The target is DNA topoisomerase IV from Gilvibacter, or possibly one domain of it: MPYQTQISKLFFGLLAFAAISCKEQPKTCESFHQGIFEINRPADDYAVRIERKDSLQIETNLNTGVVTKAIVRWDNICNYQLEYIESTSEHAVNLIGKVLIVRIVSISGDSYTYEAVLRGTQTVTKGVITAVD

The starting binder is a nanobody (VHH): EVQLVESGGGLVQPGGSLRLSCAASGFTFSEYDMSWVRQAPGKGLEWVATIYAKIPITDYVDSVKGRFTISRDNAKKSLYLQMNSLRAEDTAVYYCAKMDSSSNGYSSRGQGTLVTVSS

Modelled complex:
């Protein structure tokens, strides 16, 4: 029985090493391509829950309940565009067809820092998006 | 009826700071993009900054970037402009403007508040 005991110890050692090797990996930009997120920007009085799935982003304003939809297009793993296509707000006619150009510039835990510009404007806006699934 | 009332203007030395406020009423404030525009003596209106209602974006004319910050408080129906590092060329009447929801133009503005930057 000595070989079986030795094999069992080696097998458990491999499982323990595999379990240690399965520590949570650092997130990459791809980790944020799908999921549920929140933005909270107090200076802009902007609080939104985001559902991002496939090529669609559904944004729910947490203060008003207004729902807005955008098409998500990834230009590469860390850069995406949002084209706004629908809103439940009757005052959103001029939002439809607008495009945000977004770059993920850093990742920390379940959050990323982005830089965004509205196409046709001249200021880069920074913010933080947090996964909350 | 739409009302926009600006306040917080005054006389300040170069390098100083002022905070402008705009009290809004007569419309659903949280649904509209808002801007600050200004008019220097003898000049036309100049766009200063815009804050969007439905996307997390602010935008500024190049001459004020890094010095001015636009913000809003939807619960108080108020728009703000924090102005730092003021220069003589910032002297103007500042107006709060409600953006048109169907175009890029303004639908309403207030009567303005005067900012004078002088030694």

Residues are numbered sequentially along each chain, not by an antibody scheme. The site centres on a hydrophobic patch of target residues Y46, Y84, L95, L100, A116 and L118, covered by the binder's CDR2. Around it, the target's S89 to N94 stretch meets CDR1 and CDR3, its T121 to T125 stretch meets the end of CDR2 and nearby framework, and its acidic D44 and D45 lie against binder residues 72 to 74. All structures here are generated by a model, and the effects on binding are predicted from them rather than measured. Each candidate is compared with its parent, the best design up to that point.

P56R, in CDR2, gives a far poorer predicted binder. The parent's proline rests against target Y46, whereas the arginine variant cannot be placed on the target with confidence. A long, charged side chain probably fits badly where a compact ring meets an aromatic one.

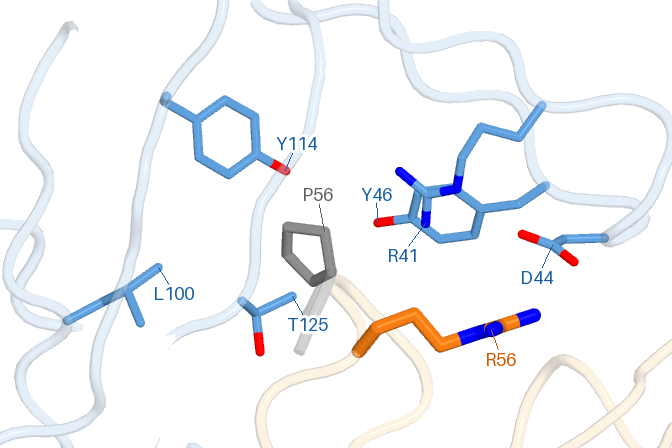
P56R is shown with the old side chain in gray, the new one in orange, and target R41, D44, Y46, L100, Y114 and T125 in blue. The close-ups each come from a single predicted structure, whose polar contacts are dashed; the text goes by what most predictions agree on, which may be fewer bonds.

With D100E in CDR3, predicted binding is essentially unchanged, and the parent stays. Both residues make a backbone hydrogen bond to target N94. Since that bond does not use the side chain, an extra methylene with the same charge plausibly matters little.

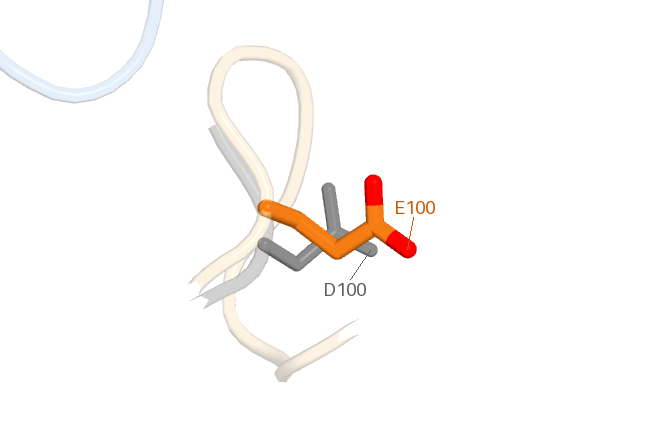
D100E is shown alone, with no target residue near enough to draw.

The CDR2 candidate I55D is a much poorer predicted binder. Isoleucine sits among target Y84, L95, L100 and L118, but aspartate yields no reliable model of the complex. The likely cost is stripping water from a carboxylate in largely nonpolar surroundings.

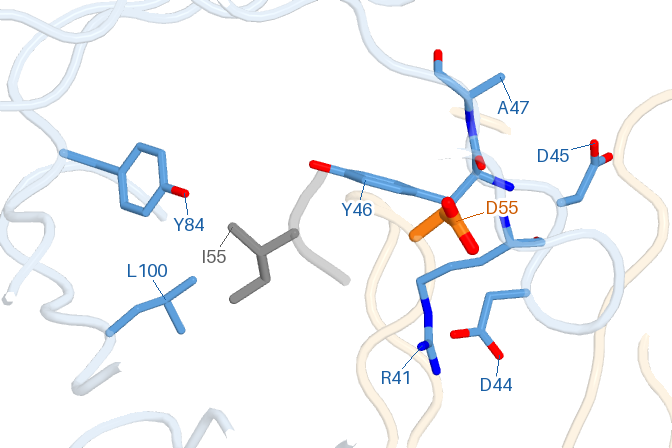
I55D is laid onto the parent's pose, among target residues including D44, Y46, Y84 and L100.

I55T also makes a far poorer predicted binder. The isoleucine's hydrophobic contacts give way to an uncertain binding mode. Threonine is uncharged and keeps the branch at the beta carbon, so its shorter reach and its hydroxyl are the probable liabilities.

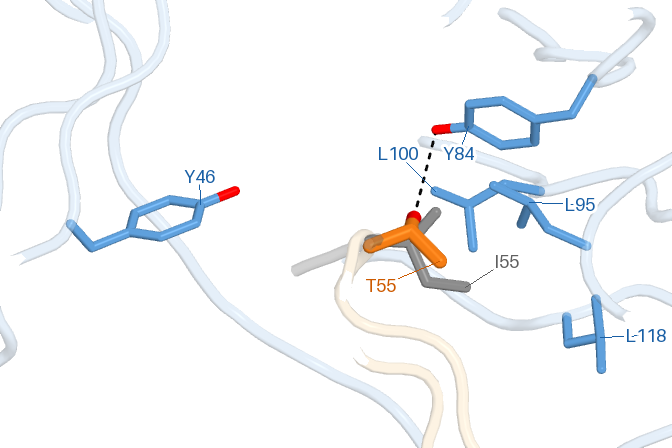
I55T appears with target Y46, Y84, L95, L100 and L118.

In CDR1, S30R produces a poorer predicted binder. Serine only grazes target T64, while arginine packs against it. The added contact does not explain the decline, although restraining a flexible, charged side chain may cost more than the packing returns.

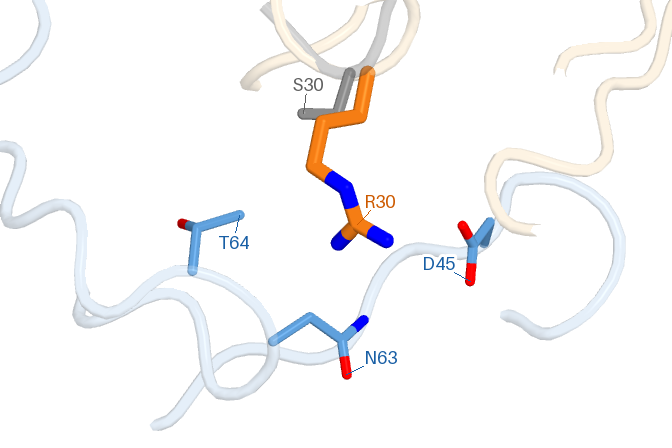
S30R is drawn beside target D45, N63 and T64.

D59T, at the end of CDR2, is a better predicted binder and becomes the parent. Aspartate lies against target T121 and T123, with hydrogen bonds to the T123 side chain and the backbone of Q122 and T123. Threonine keeps the packing without those bonds, and binder I55 loses contact with target L118. The gain may come from no longer having to partly bury a charge against this neutral loop.

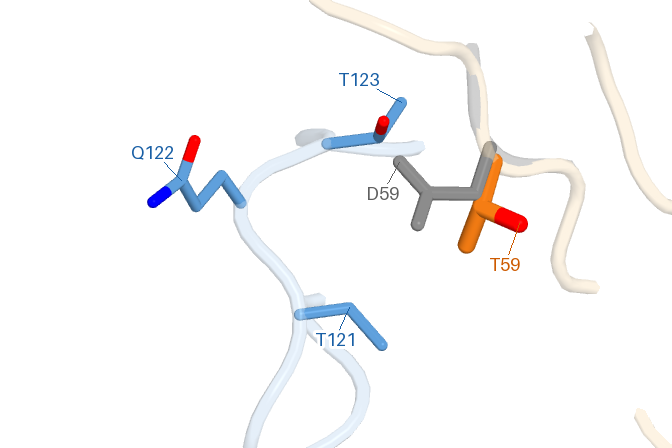
D59T is shown against target T121, Q122 and T123.

On this new parent, the CDR1 mutation D33S gives a far poorer predicted binder. Aspartate makes only marginal contact with target N94, yet with serine no dependable complex emerges. So light a contact does not account for the effect; the carboxylate may help organize the binder's own loops.

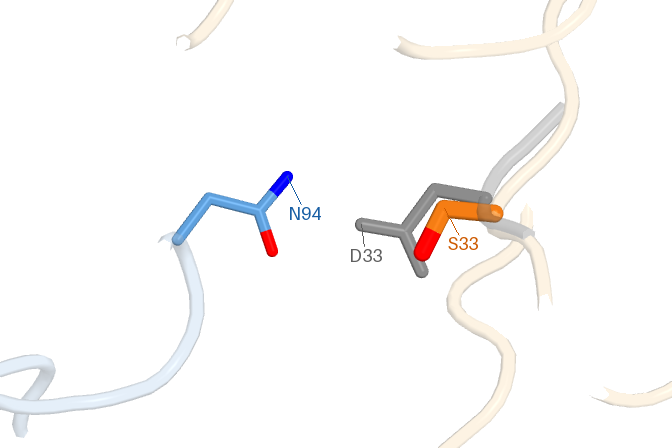
D33S appears next to target N94.

P56R, now in the presence of T59, is again a much poorer predicted binder. Proline's contact with target Y46 is replaced by an unresolved docking arrangement. The mutation at binder position 59 evidently does not make arginine tolerable here.

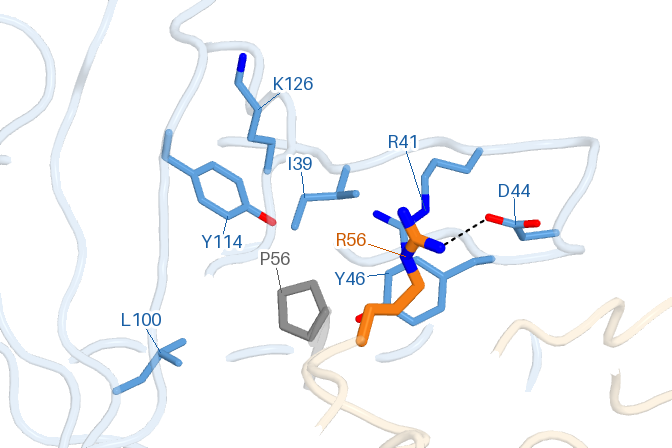
P56R is drawn among target residues including I39, R41, Y46, L100 and Y114.

A far poorer predicted binder results from T59H. Threonine fits against target T121 and T123, while the histidine variant has no trustworthy placement. Aspartate and threonine are both accommodated here, which suggests that the imidazole ring is too bulky.

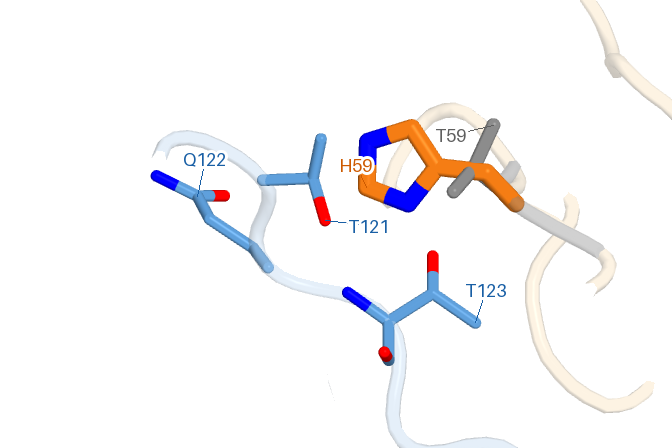
T59H is superimposed on the parent's pose beside target T121, Q122 and T123.

Next door in CDR2, T58S makes a much poorer predicted binder. Threonine forms a backbone hydrogen bond to target T125, whereas serine merely brushes target D44, T123 and T125. Binder I57 gains contact with T125, but binder I55 leaves target L100, and binder K65 loses its bond to the backbone of target Q122. These scattered changes suggest that threonine's branched side chain holds the local backbone in register.

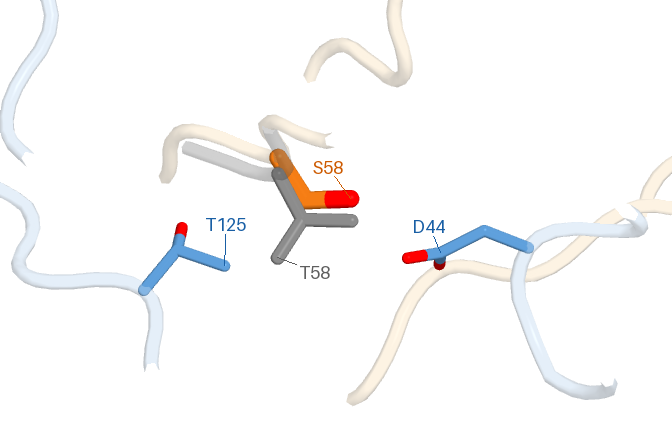
T58S is shown with target D44 and T125.

I55L is about as good a predicted binder as the parent and is not carried forward. Leucine retains target Y84 and L95 but gives up L100. Binder P56 picks up target I39 and L100 and a backbone hydrogen bond to Y114, while binder K54 and I57 lose target S89 and A116, respectively. A hydrophobic residue of equal size seems to allow an even trade of contacts.

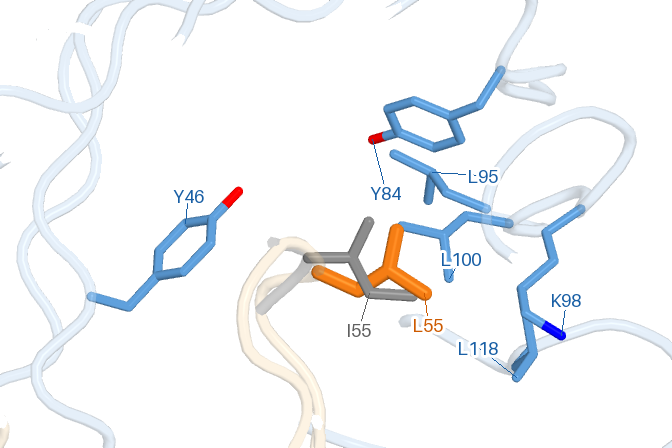
I55L appears among target Y46, Y84, L95, K98, L100 and L118.

D100T turns the parent into a far poorer predicted binder. Aspartate's backbone bonds to target N94, but the threonine variant cannot be docked convincingly. Since glutamate is tolerated, the position may need a negative charge, or beta branching may distort CDR3.

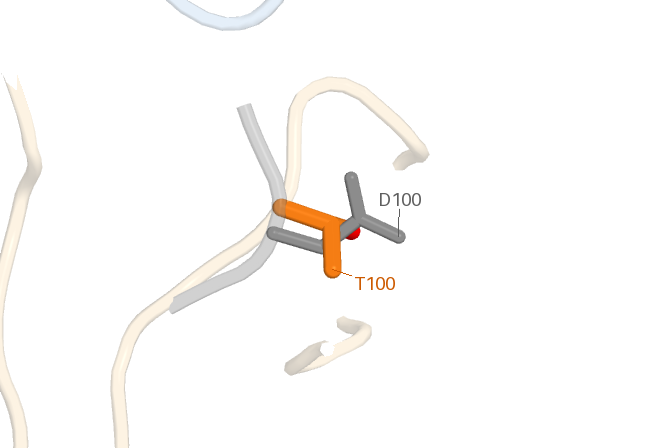
D100T is drawn without target residues, as none lies close enough.

The CDR2 mutation K54V yields a poorer predicted binder. Lysine lies along target S89, A92 and L95; valine keeps L95 and adds target T68 and a backbone hydrogen bond to Y46. Binder P56 and I57 gain target R41 and T125, respectively, but binder E31 loses its bond to target S89, and binder I51 and I55 part from target D44 and L100. The short, branched residue appears to shift the loop into a less favorable seat.

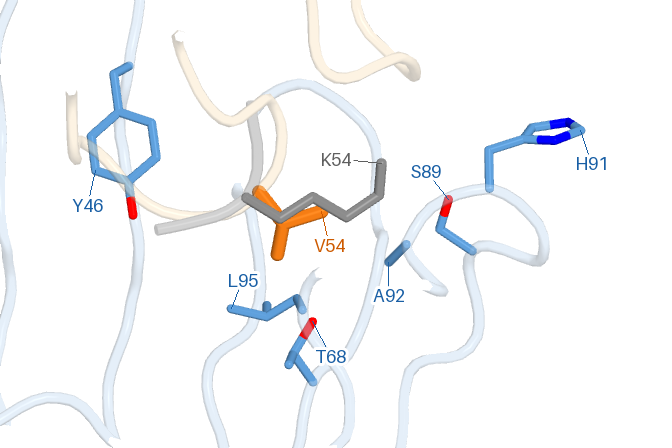
K54V is shown with target Y46, T68, S89, H91, A92 and L95.

With I55V, the candidate is a far poorer predicted binder. Isoleucine reaches target Y84, L95 and L100, while valine, just one carbon smaller, leaves the complex ill defined. Taken with aspartate, threonine and leucine, this implies that the side chain must be both nonpolar and large enough to fill the patch.

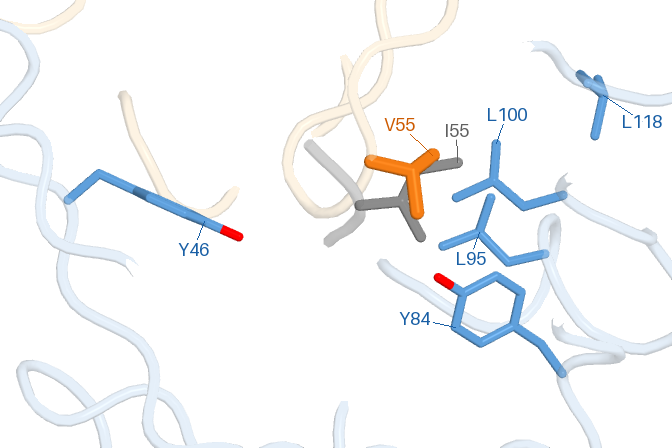
I55V is drawn amid target Y46, Y84, L95, L100 and L118.

P56I is likewise a much poorer predicted binder. Where proline leans on target Y46, isoleucine gives no credible bound arrangement. Because a hydrophobic replacement fares badly just as a charged one does, proline's compact shape or its restraint of the backbone is probably what matters.

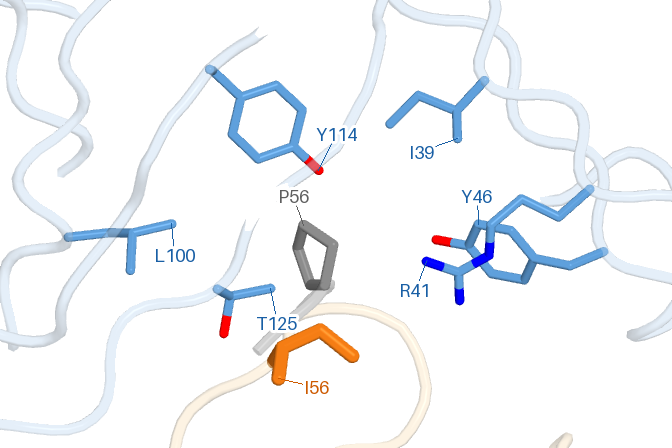
P56I appears with target I39, R41, Y46, L100, Y114 and T125.

In CDR3, S101D gives a better predicted binder, and the parent becomes D59T+S101D. Serine contacts target H91 and shares a main-chain hydrogen bond with N94. Aspartate keeps both, adding a hydrogen bond to H91 and a main-chain bond with target V93. Binder K54 trades its contact with target S89 for a bond to the H91 backbone, and binder S102 settles against V93. A carboxylate is a good acceptor for histidine, and this pairing may draw CDR3 closer.

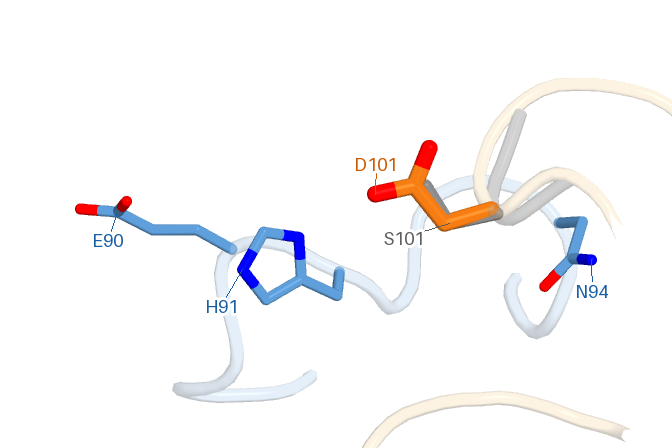
S101D is shown beside target E90, H91 and N94.

S30N is a poorer predicted binder than this parent. Asparagine, like serine, scarcely reaches target T64, and binder S102 loses its contact with target V93. The local contacts offer no explanation, though both larger residues tried here fare worse than serine.

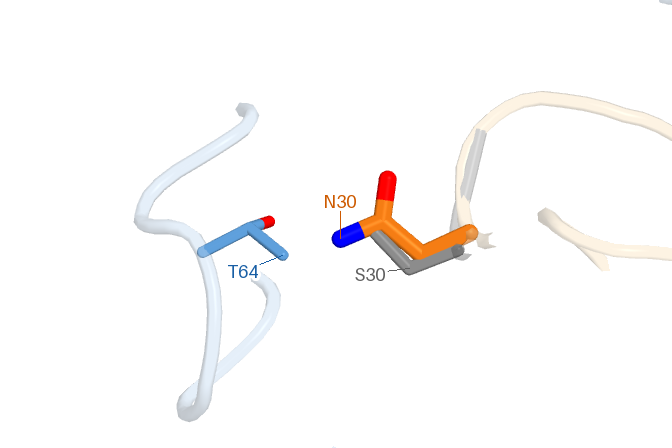
S30N is drawn near target T64.

The CDR3 mutation S102K makes a better predicted binder and is kept. Lysine rests on target V93, as serine does, so the contacts leave the reason open. Its methylene chain may cover the valine more fully while its charged tip stays in water.

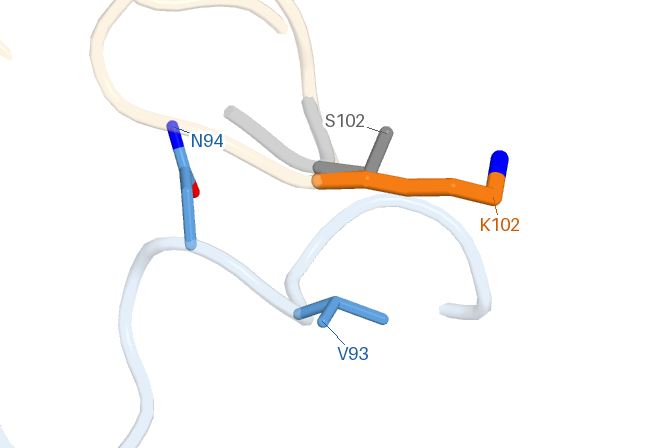
S102K appears with target V93 and N94.

The best design overall is D59T+S101D+S102K, a far better predicted binder than the starting nanobody, with a confidently modelled interface: EVQLVESGGGLVQPGGSLRLSCAASGFTFSEYDMSWVRQAPGKGLEWVATIYAKIPITTYVDSVKGRFTISRDNAKKSLYLQMNSLRAEDTAVYYCAKMDDKSNGYSSRGQGTLVTVSS

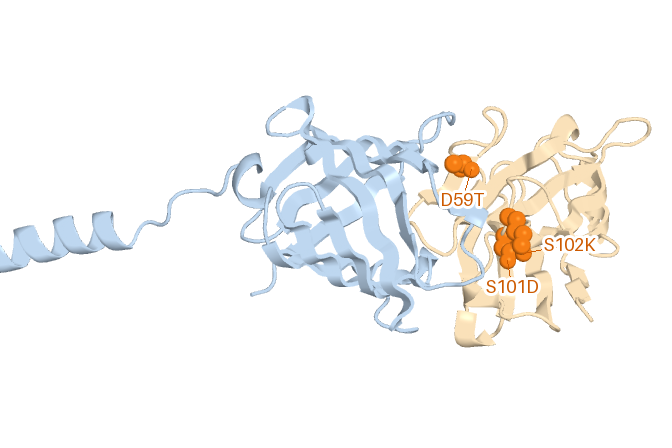
The whole final complex is shown with the target in pale blue, the binder in pale orange, and the side chains changed by D59T+S101D+S102K as orange spheres.

Against this target, the predictions favor a closely fitted CDR2 over the hydrophobic patch. Binder position 55 needs a large aliphatic residue, isoleucine or leucine, facing target Y84 and its neighbours, and position 56 needs proline against target Y46. Lysine is preferred to valine at binder position 54. Along the target's T121 to T125 stretch, threonine does best at binder positions 58 and 59, the first providing a backbone hydrogen bond and the second compact, neutral packing.

At the target's H91 to N94 stretch, the predictions favor an acidic residue at binder position 100, aspartate at 101 to pair with target H91, and lysine at 102 over target V93. Binder D33, which hydrogen-bonds to target N94 in the final model, is worth keeping. The changes to avoid in the binder are smaller or polar residues at 55, replacement of P56, serine at 33 or 58, threonine at 100, and added bulk at 30 or 59.